Tuning a minibinder against a ferric uptake regulator family protein

The starting design is a 93-residue minibinder that sits with its third and fourth helices against a mostly helical patch on a ferric uptake regulator family protein from Aquisphaera giovannonii. All structures and outcomes here are computed predictions, and none has been tested experimentally.

Target sequence: MPMFENELGKFRVLLALEGYRLTSIQGAVAQVAFAFPPPVSPRAVQSHLVRHFGMAVSLATICRTLARLRDWELIRLSPGPENDP

Starting binder sequence: NPDGNISKPDKKEGLKLLKKILKNAKKFVKAVKAGDDDEAEKIALKIIRLARKVFKVAGGSRKIVREVKGILKLVAMNFNSPKVIKALMELVQ

Backbone model:
């Protein structure tokens, strides 16, 4: 079973509610992103996909997928909210 | 799916179900904020059951469907349980 099954399930549901299907590339990008401590680097994700998944994925695809994951609060790409005044 | 012959009763039932979903969405948010995972799960599953009924009786209404999908998105972003994820996946397949 792949790690982060709950997070991937959330991603799949949210995509479906928007009318999209979870692709294998999006799934692999998401699983790598879930494993990374913030901040998640698109280049680091790309290197990890090549090394551990044997997958060459463009930075554009990775950045789009990471932005969607961030927008849905499934990952954090930057430090958490600061204490505002 | 016949236009004009039966649409009003189906739309009324859809709106009644949506009203129940909205009420339960408020309870869901309260349970999540309170950290009451068992209660949040219970309410989330009820919302999913009601949403299935809405899609059956009023799935042709874009307005009602959009409202229900918004609430399902709220549940998906805030759920705490593999059971809820599974139920959501079955609903949206």
């Amino acid at each position: 079973m792949p790690m982060f099954e709950n997070e991937l399930g959330k991603f799949r549901v949210l995509l479906a509610l928007e009318g999209y299907r979870l692709t294998s590339i999006q799934g692999a990008v998401a699983q790598v992103a879930f494993a990374f401590p913030p901040p998640v680097s698109p280049r680091a994700v790309q290197s990890h996909l090549v090394r551990h998944f044997g997958m060459a994925v463009s930075l554009a695809t990775i950045c789009r997928t990471l932005a969607r994951l961030r927008d849905w609060e499934l990952i954090r790409l930057s430090p958490g909210p600061e204490n505002d005044p | 799916n016949p236009d004009g012959n039966i649409s009003k009763p189906d739309k009324k039932e859809g709106l009644k179900l949506l009203k129940k979903i909205l009420k339960n969405a408020k309870k869901f948010v309260k349970a999540v904020k309170a950290g009451d995972d068992d209660e949040a799960e219970k309410i989330a599953l009820k919302i999913i059951r009601l949403a299935r009924k809405v899609f059956k009786v009023a799935g042709g209404s874009r307005k009602i469907v959009r409202e229900v999908k918004g609430i399902l998105k709220l549940v998906a972003m805030n759920f705490n349980s593999p059971k809820v994820i599974k139920a959501l996946m079955e609903l949206v397949q």

On binder helix 3, Lys69 and Leu72 rest against target Leu17, while Lys73, Ala76 and Met77 gather around target Leu14. Lys73 and Met77 also touch target Trp72, and Lys73 forms a salt bridge with target Glu18. On helix 4, Ile85 meets target Asn6 and Gly9, Leu88 and Met89 cover target Val13, and Val92 lies against target Ala16 and Leu17. Each variant is made from the best design so far, the current lead, and compared with it.

1. Lys8 to Pro together with Ser81 to Asn leaves predicted binding essentially unchanged. Both positions are in binder loops and make no lasting contact with the target before or after, which probably explains the indifference. Binder Pro82 picks up a contact with target Asn6, but the starting design remains the current lead.

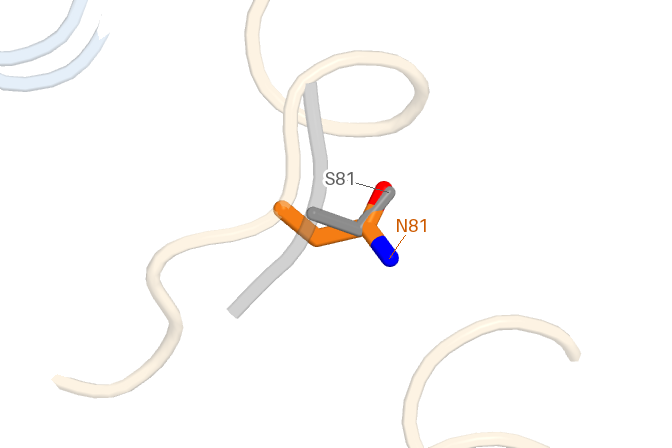
Ser81 to Asn, with no target residue near enough to draw; close-ups show the old side chain in gray, the new one in orange and target residues in blue. Throughout, dashed lines are the polar contacts of just the one model drawn; the discussion ignores those that don't recur across predictions.

2. Leu88 to Asp makes the design far less likely to bind, by the model. The leucine on helix 4 lies against target Val13, and with aspartate the binder can no longer be placed reliably. A likely reason is the cost of pulling a carboxylate out of water to face a nonpolar side chain.

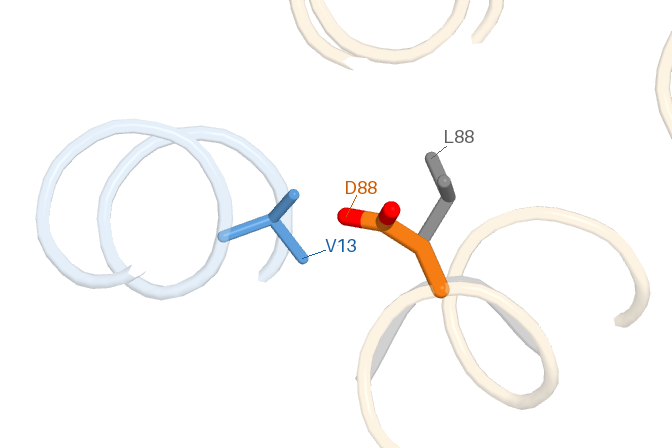
Leu88 to Asp beside target Val13, with the variant overlaid on the earlier design's pose.

3. Leu72 to Phe with Ile85 to Leu reduces predicted binding. In the current lead, binder Leu72 touches target Leu17, and Ile85 fits against target Asn6 and Gly9. The variant has no dependable docked arrangement. Both mutations keep hydrophobic character, which suggests a problem of shape, though neither can be blamed individually.

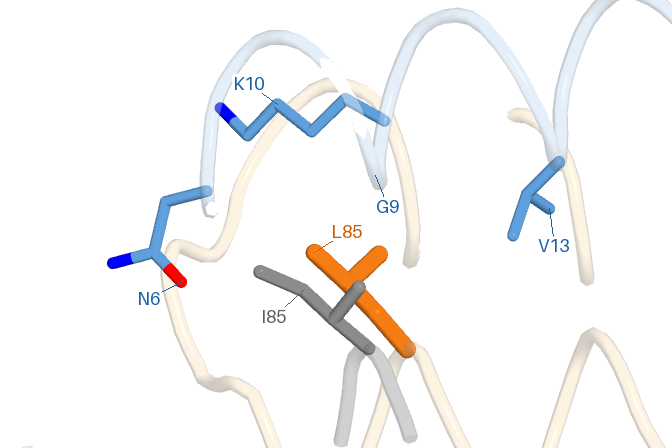
Ile85 to Leu, shown with target Asn6, Gly9, Lys10 and Val13.

4. Met77 to Phe with Val92 to Asn is predicted to be very damaging. A rigid ring replaces the flexible methionine next to target Leu14 and Trp72, and a polar amide replaces the valine next to target Ala16 and Leu17. Either could upset the nonpolar fit, and the model gives no trustworthy complex to inspect.

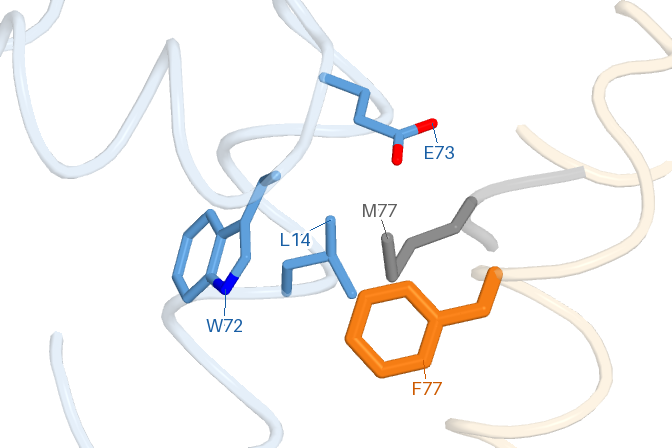
Met77 to Phe, shown with target Leu14, Trp72 and Glu73.

5. With Val92 to Ile, the design is expected to be a weaker binder. Only one methylene group is added where helix 4 meets target Ala16 and Leu17, yet the binder's placement becomes uncertain. There may be little spare room at this spot.

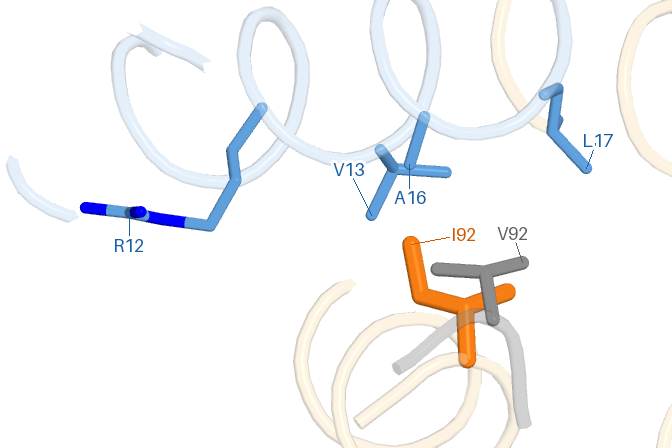
Val92 to Ile among target Arg12, Val13, Ala16 and Leu17.

6. Lys73 to Asn makes the modelled interaction much weaker. This binder lysine lays its hydrocarbon stem against target Leu14 and Trp72 and pairs its charged tip with target Glu18. Short, neutral asparagine is presumably unable to fill either role, and no convincing binding mode emerges.

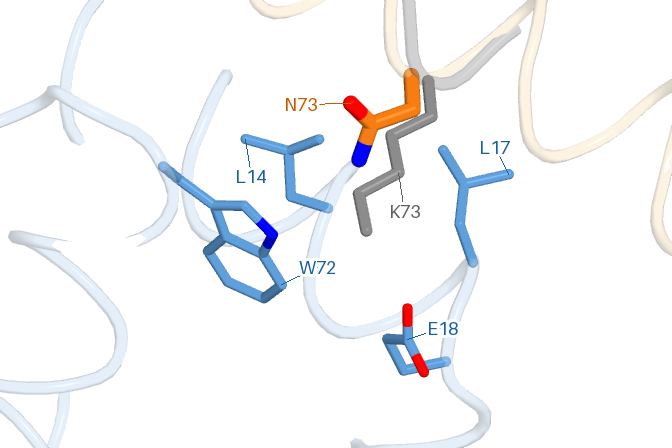
Lys73 to Asn, shown with target Leu14, Leu17, Glu18 and Trp72.

7. Asn78 to Lys improves predicted binding. The asparagine on helix 3 has no steady partner, whereas the longer, positive lysine forms a salt bridge with Glu73 in a target loop. Its neighbours engage further too: binder Lys73 touches target Leu17, and Met77 gains contact with target Glu73 and a backbone hydrogen bond to target Lys10. The new charge pair may help seat this end of the helix. This variant becomes the current lead.

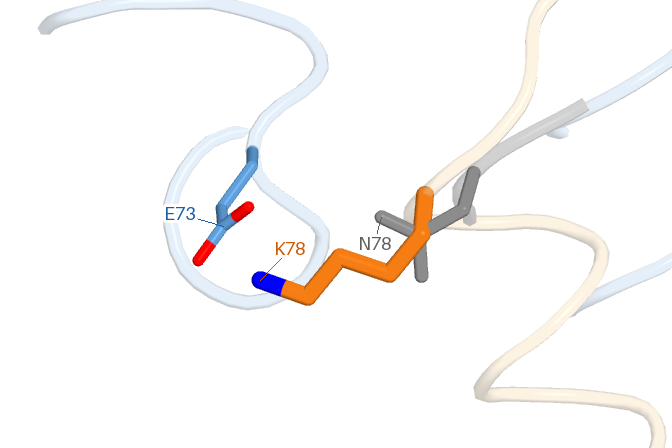
Asn78 to Lys beside target Glu73.

8. Lys78 to Arg is predicted to be tolerated, with no real gain. Arginine keeps the positive charge but does not hold the salt bridge to target Glu73. The contacts do not explain why that loss costs so little, though a nearby positive charge may be enough. The current lead keeps lysine.

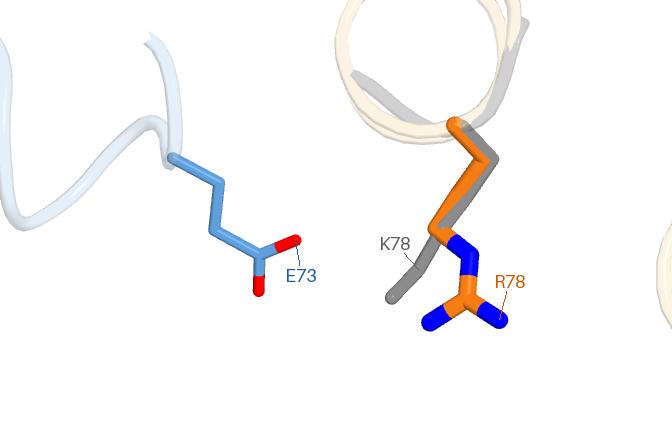
Lys78 to Arg beside target Glu73.

9. Met77 to Trp sharply reduces predicted binding. Tryptophan keeps the backbone hydrogen bond to target Lys10 and adds a hydrogen bond to target Glu73, but it gives up methionine's contacts with target Leu14 and Trp72. Binder Lys78 also loses its salt bridge. The indole seems too bulky for this site, and its new hydrogen bond looks like poor compensation.

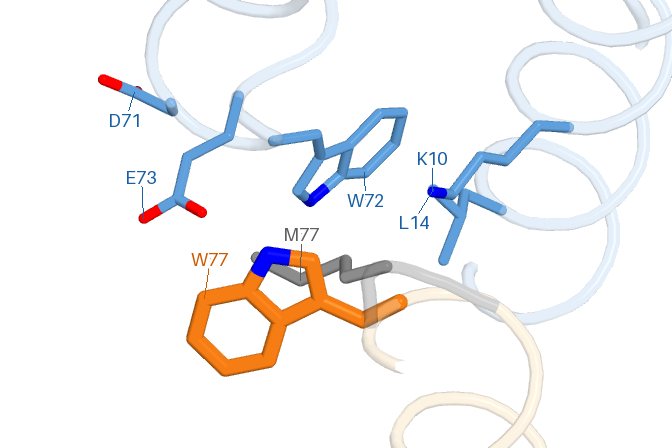
Met77 to Trp among target Lys10, Leu14, Asp71, Trp72 and Glu73.

10. Lys73 to Leu with Ala76 to Val is expected to give a much weaker binder. Leucine still touches target Leu14 but loses target Leu17 and the salt bridge to Glu18. Valine keeps alanine's contacts and also leans against target Lys10. Elsewhere in the binder, the Met77 backbone hydrogen bond and the Lys78 salt bridge disappear. Given variant 6, losing Lys73 is a plausible cause, but the valine's effect cannot be separated out.

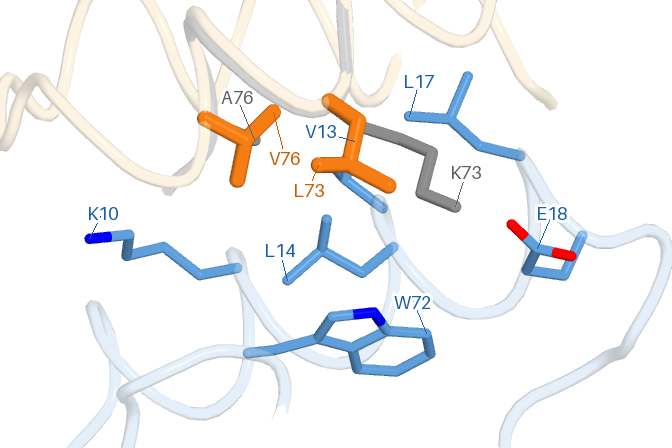
Lys73 to Leu and Ala76 to Val, with target Lys10, Val13, Leu14, Leu17, Glu18 and Trp72.

11. With Lys69 to Leu, the modelled interaction gets weaker. Lysine lies against target Leu17, while leucine only grazes it. Reach appears to count for more than hydrophobicity here, since lysine's long stem can supply nonpolar surface where a shorter, branched chain falls short.

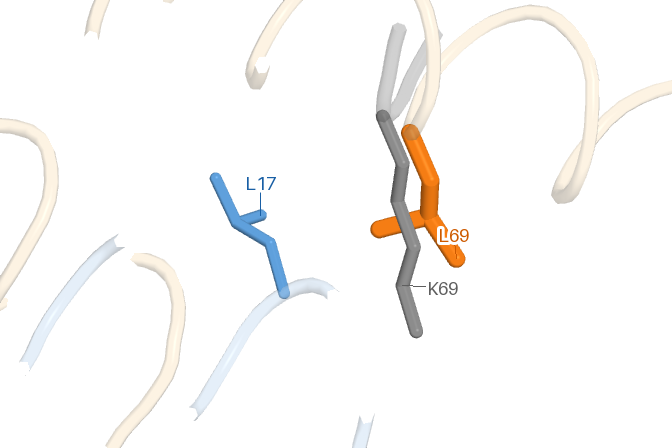
Lys69 to Leu beside target Leu17.

12. Lys69 to Arg with Leu72 to Phe leaves the design far less likely to bind, by the model. Both original binder residues contact target Leu17, and the variant finds no reliable position on the target. Enlarging both may crowd that leucine, although their separate contributions are unknown.

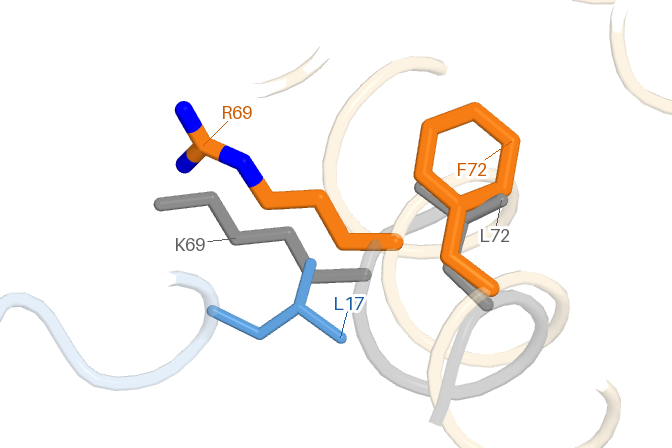
Lys69 to Arg and Leu72 to Phe beside target Leu17.

13. After Leu88 to Ala, predicted binding is about the same. Alanine still touches target Val13, and binder Pro82 gains a contact with target Asn6. Set beside variant 2, this suggests that aspartate's charge was the trouble there, more than the loss of leucine's bulk. The current lead retains Leu88.

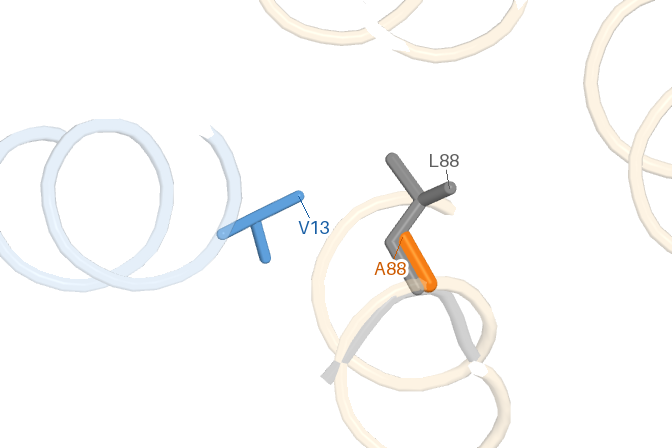
Leu88 to Ala beside target Val13.

14. Leu72 to Tyr is predicted to be severely damaging. The leucine-to-leucine contact with target Leu17 gives way to a complex the model cannot settle. Tyrosine brings both a large flat ring and a hydroxyl that needs a partner, and either may suit this aliphatic spot poorly.

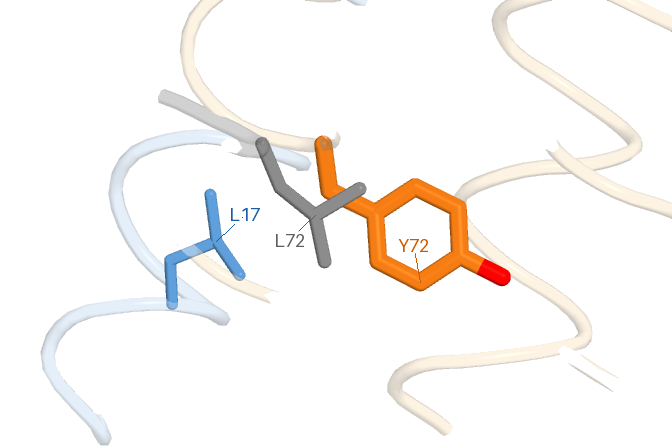
Leu72 to Tyr beside target Leu17.

15. Met89 to Arg weakens the modelled interaction. Arginine keeps the contact with target Val13 and also reaches target Gly9, but it brings its positive charge close to target Arg12. Repulsion is the likely cost, and binder Met77 loses its backbone hydrogen bond to target Lys10 as well.

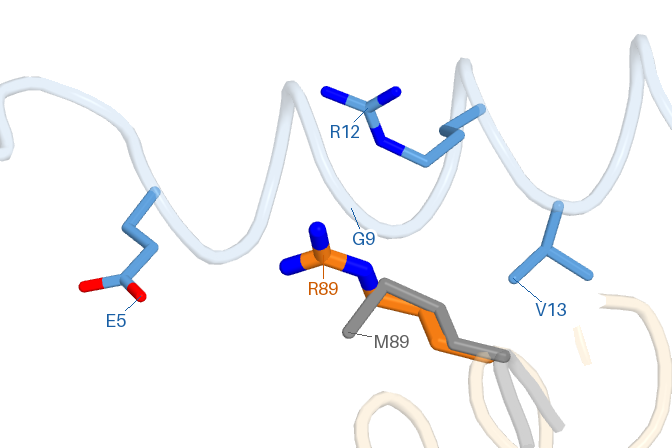
Met89 to Arg among target Glu5, Gly9, Arg12 and Val13.

16. Ala76 to Thr is expected to give a much stronger binder. Alanine touches target Leu14 and hydrogen bonds through its backbone to target Lys10. Threonine keeps both interactions and also fits against target Lys10 and Val13, apparently filling space that alanine leaves open. The gain comes despite the loss of the binder's Met77 backbone hydrogen bond. This variant, carrying Thr76 and Lys78, becomes the current lead.

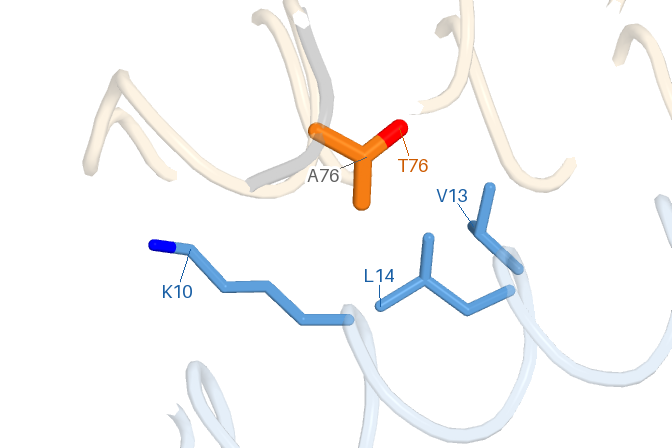
Ala76 to Thr, shown with target Lys10, Val13 and Leu14.

17. Met77 to Ile with Met89 to Ile is predicted to be advantageous. Ile77 touches target Leu14, Trp72 and Glu73 just as methionine does, while Ile89 keeps target Val13 and drops a contact with target Arg12. No new contact explains the gain. Isoleucine is less flexible and may give up less freedom on binding, but neither mutation can be credited alone. Both are carried into the current lead.

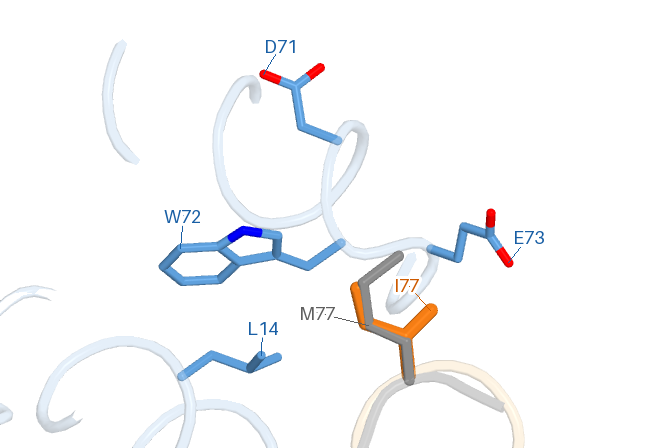
Met77 to Ile among target Leu14, Asp71, Trp72 and Glu73.

18. Leu72 to Phe, this time alone, reduces predicted binding. The ring still touches target Leu17, but binder Lys73 and Val92 lose their contacts with that residue, and Lys69 loses a hydrogen bond to its backbone. Phenylalanine seems to hold its neighbours away from the target, which fits the other variants with an aromatic residue here. The current lead keeps leucine.

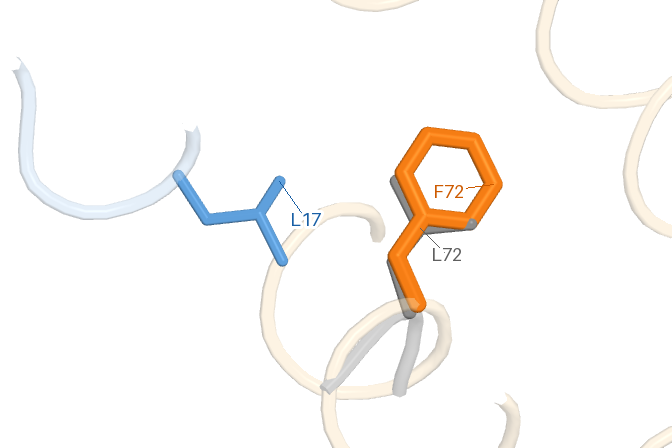
Leu72 to Phe beside target Leu17.

The best design overall is variant 17, which carries Ala76 to Thr, Met77 to Ile, Asn78 to Lys and Met89 to Ile. Its predicted binding is greatly improved over the start, and its interface is modelled with confidence.

Final binder sequence: NPDGNISKPDKKEGLKLLKKILKNAKKFVKAVKAGDDDEAEKIALKIIRLARKVFKVAGGSRKIVREVKGILKLVTIKFNSPKVIKALIELVQ

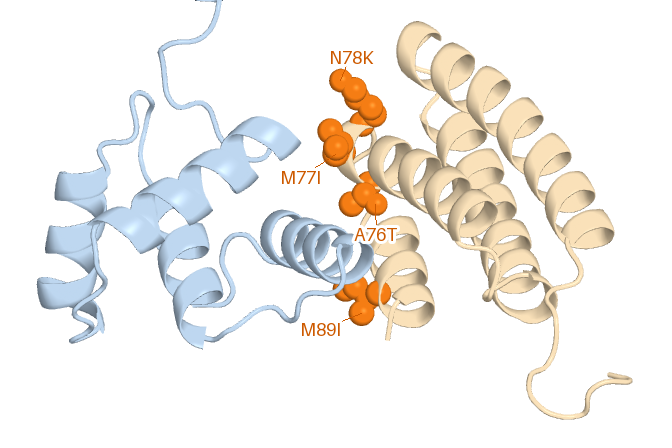
The whole final complex, with the target in pale blue, the binder in pale orange and the side chains that differ from the start as orange spheres.

For this target, the predictions favor a close, largely nonpolar fit over its Val13, Leu14 and Leu17, with positive charges near its Glu18 and Glu73. On binder helix 3, that means a long lysine at 69 and leucine at 72 around target Leu17, Lys73 for both its stem and its charge, threonine at 76, an aliphatic residue such as isoleucine at 77, and lysine or arginine at 78. Target Lys10 is held by the backbones of binder Thr76 and Phe79, with Asn80 and Ile85 alongside.

On helix 4, the favored arrangement has isoleucine at 85 and 89 and valine at 92, while 88 accepts leucine or alanine. The evidence for isoleucine at 77, 85 and 89 comes only from paired mutations. The predictions argue against aromatic rings at binder position 72, tryptophan at 77, shorter neutral replacements for Lys69 or Lys73, a negative charge at 88, a positive charge at 89 near target Arg12, and extra bulk at 92.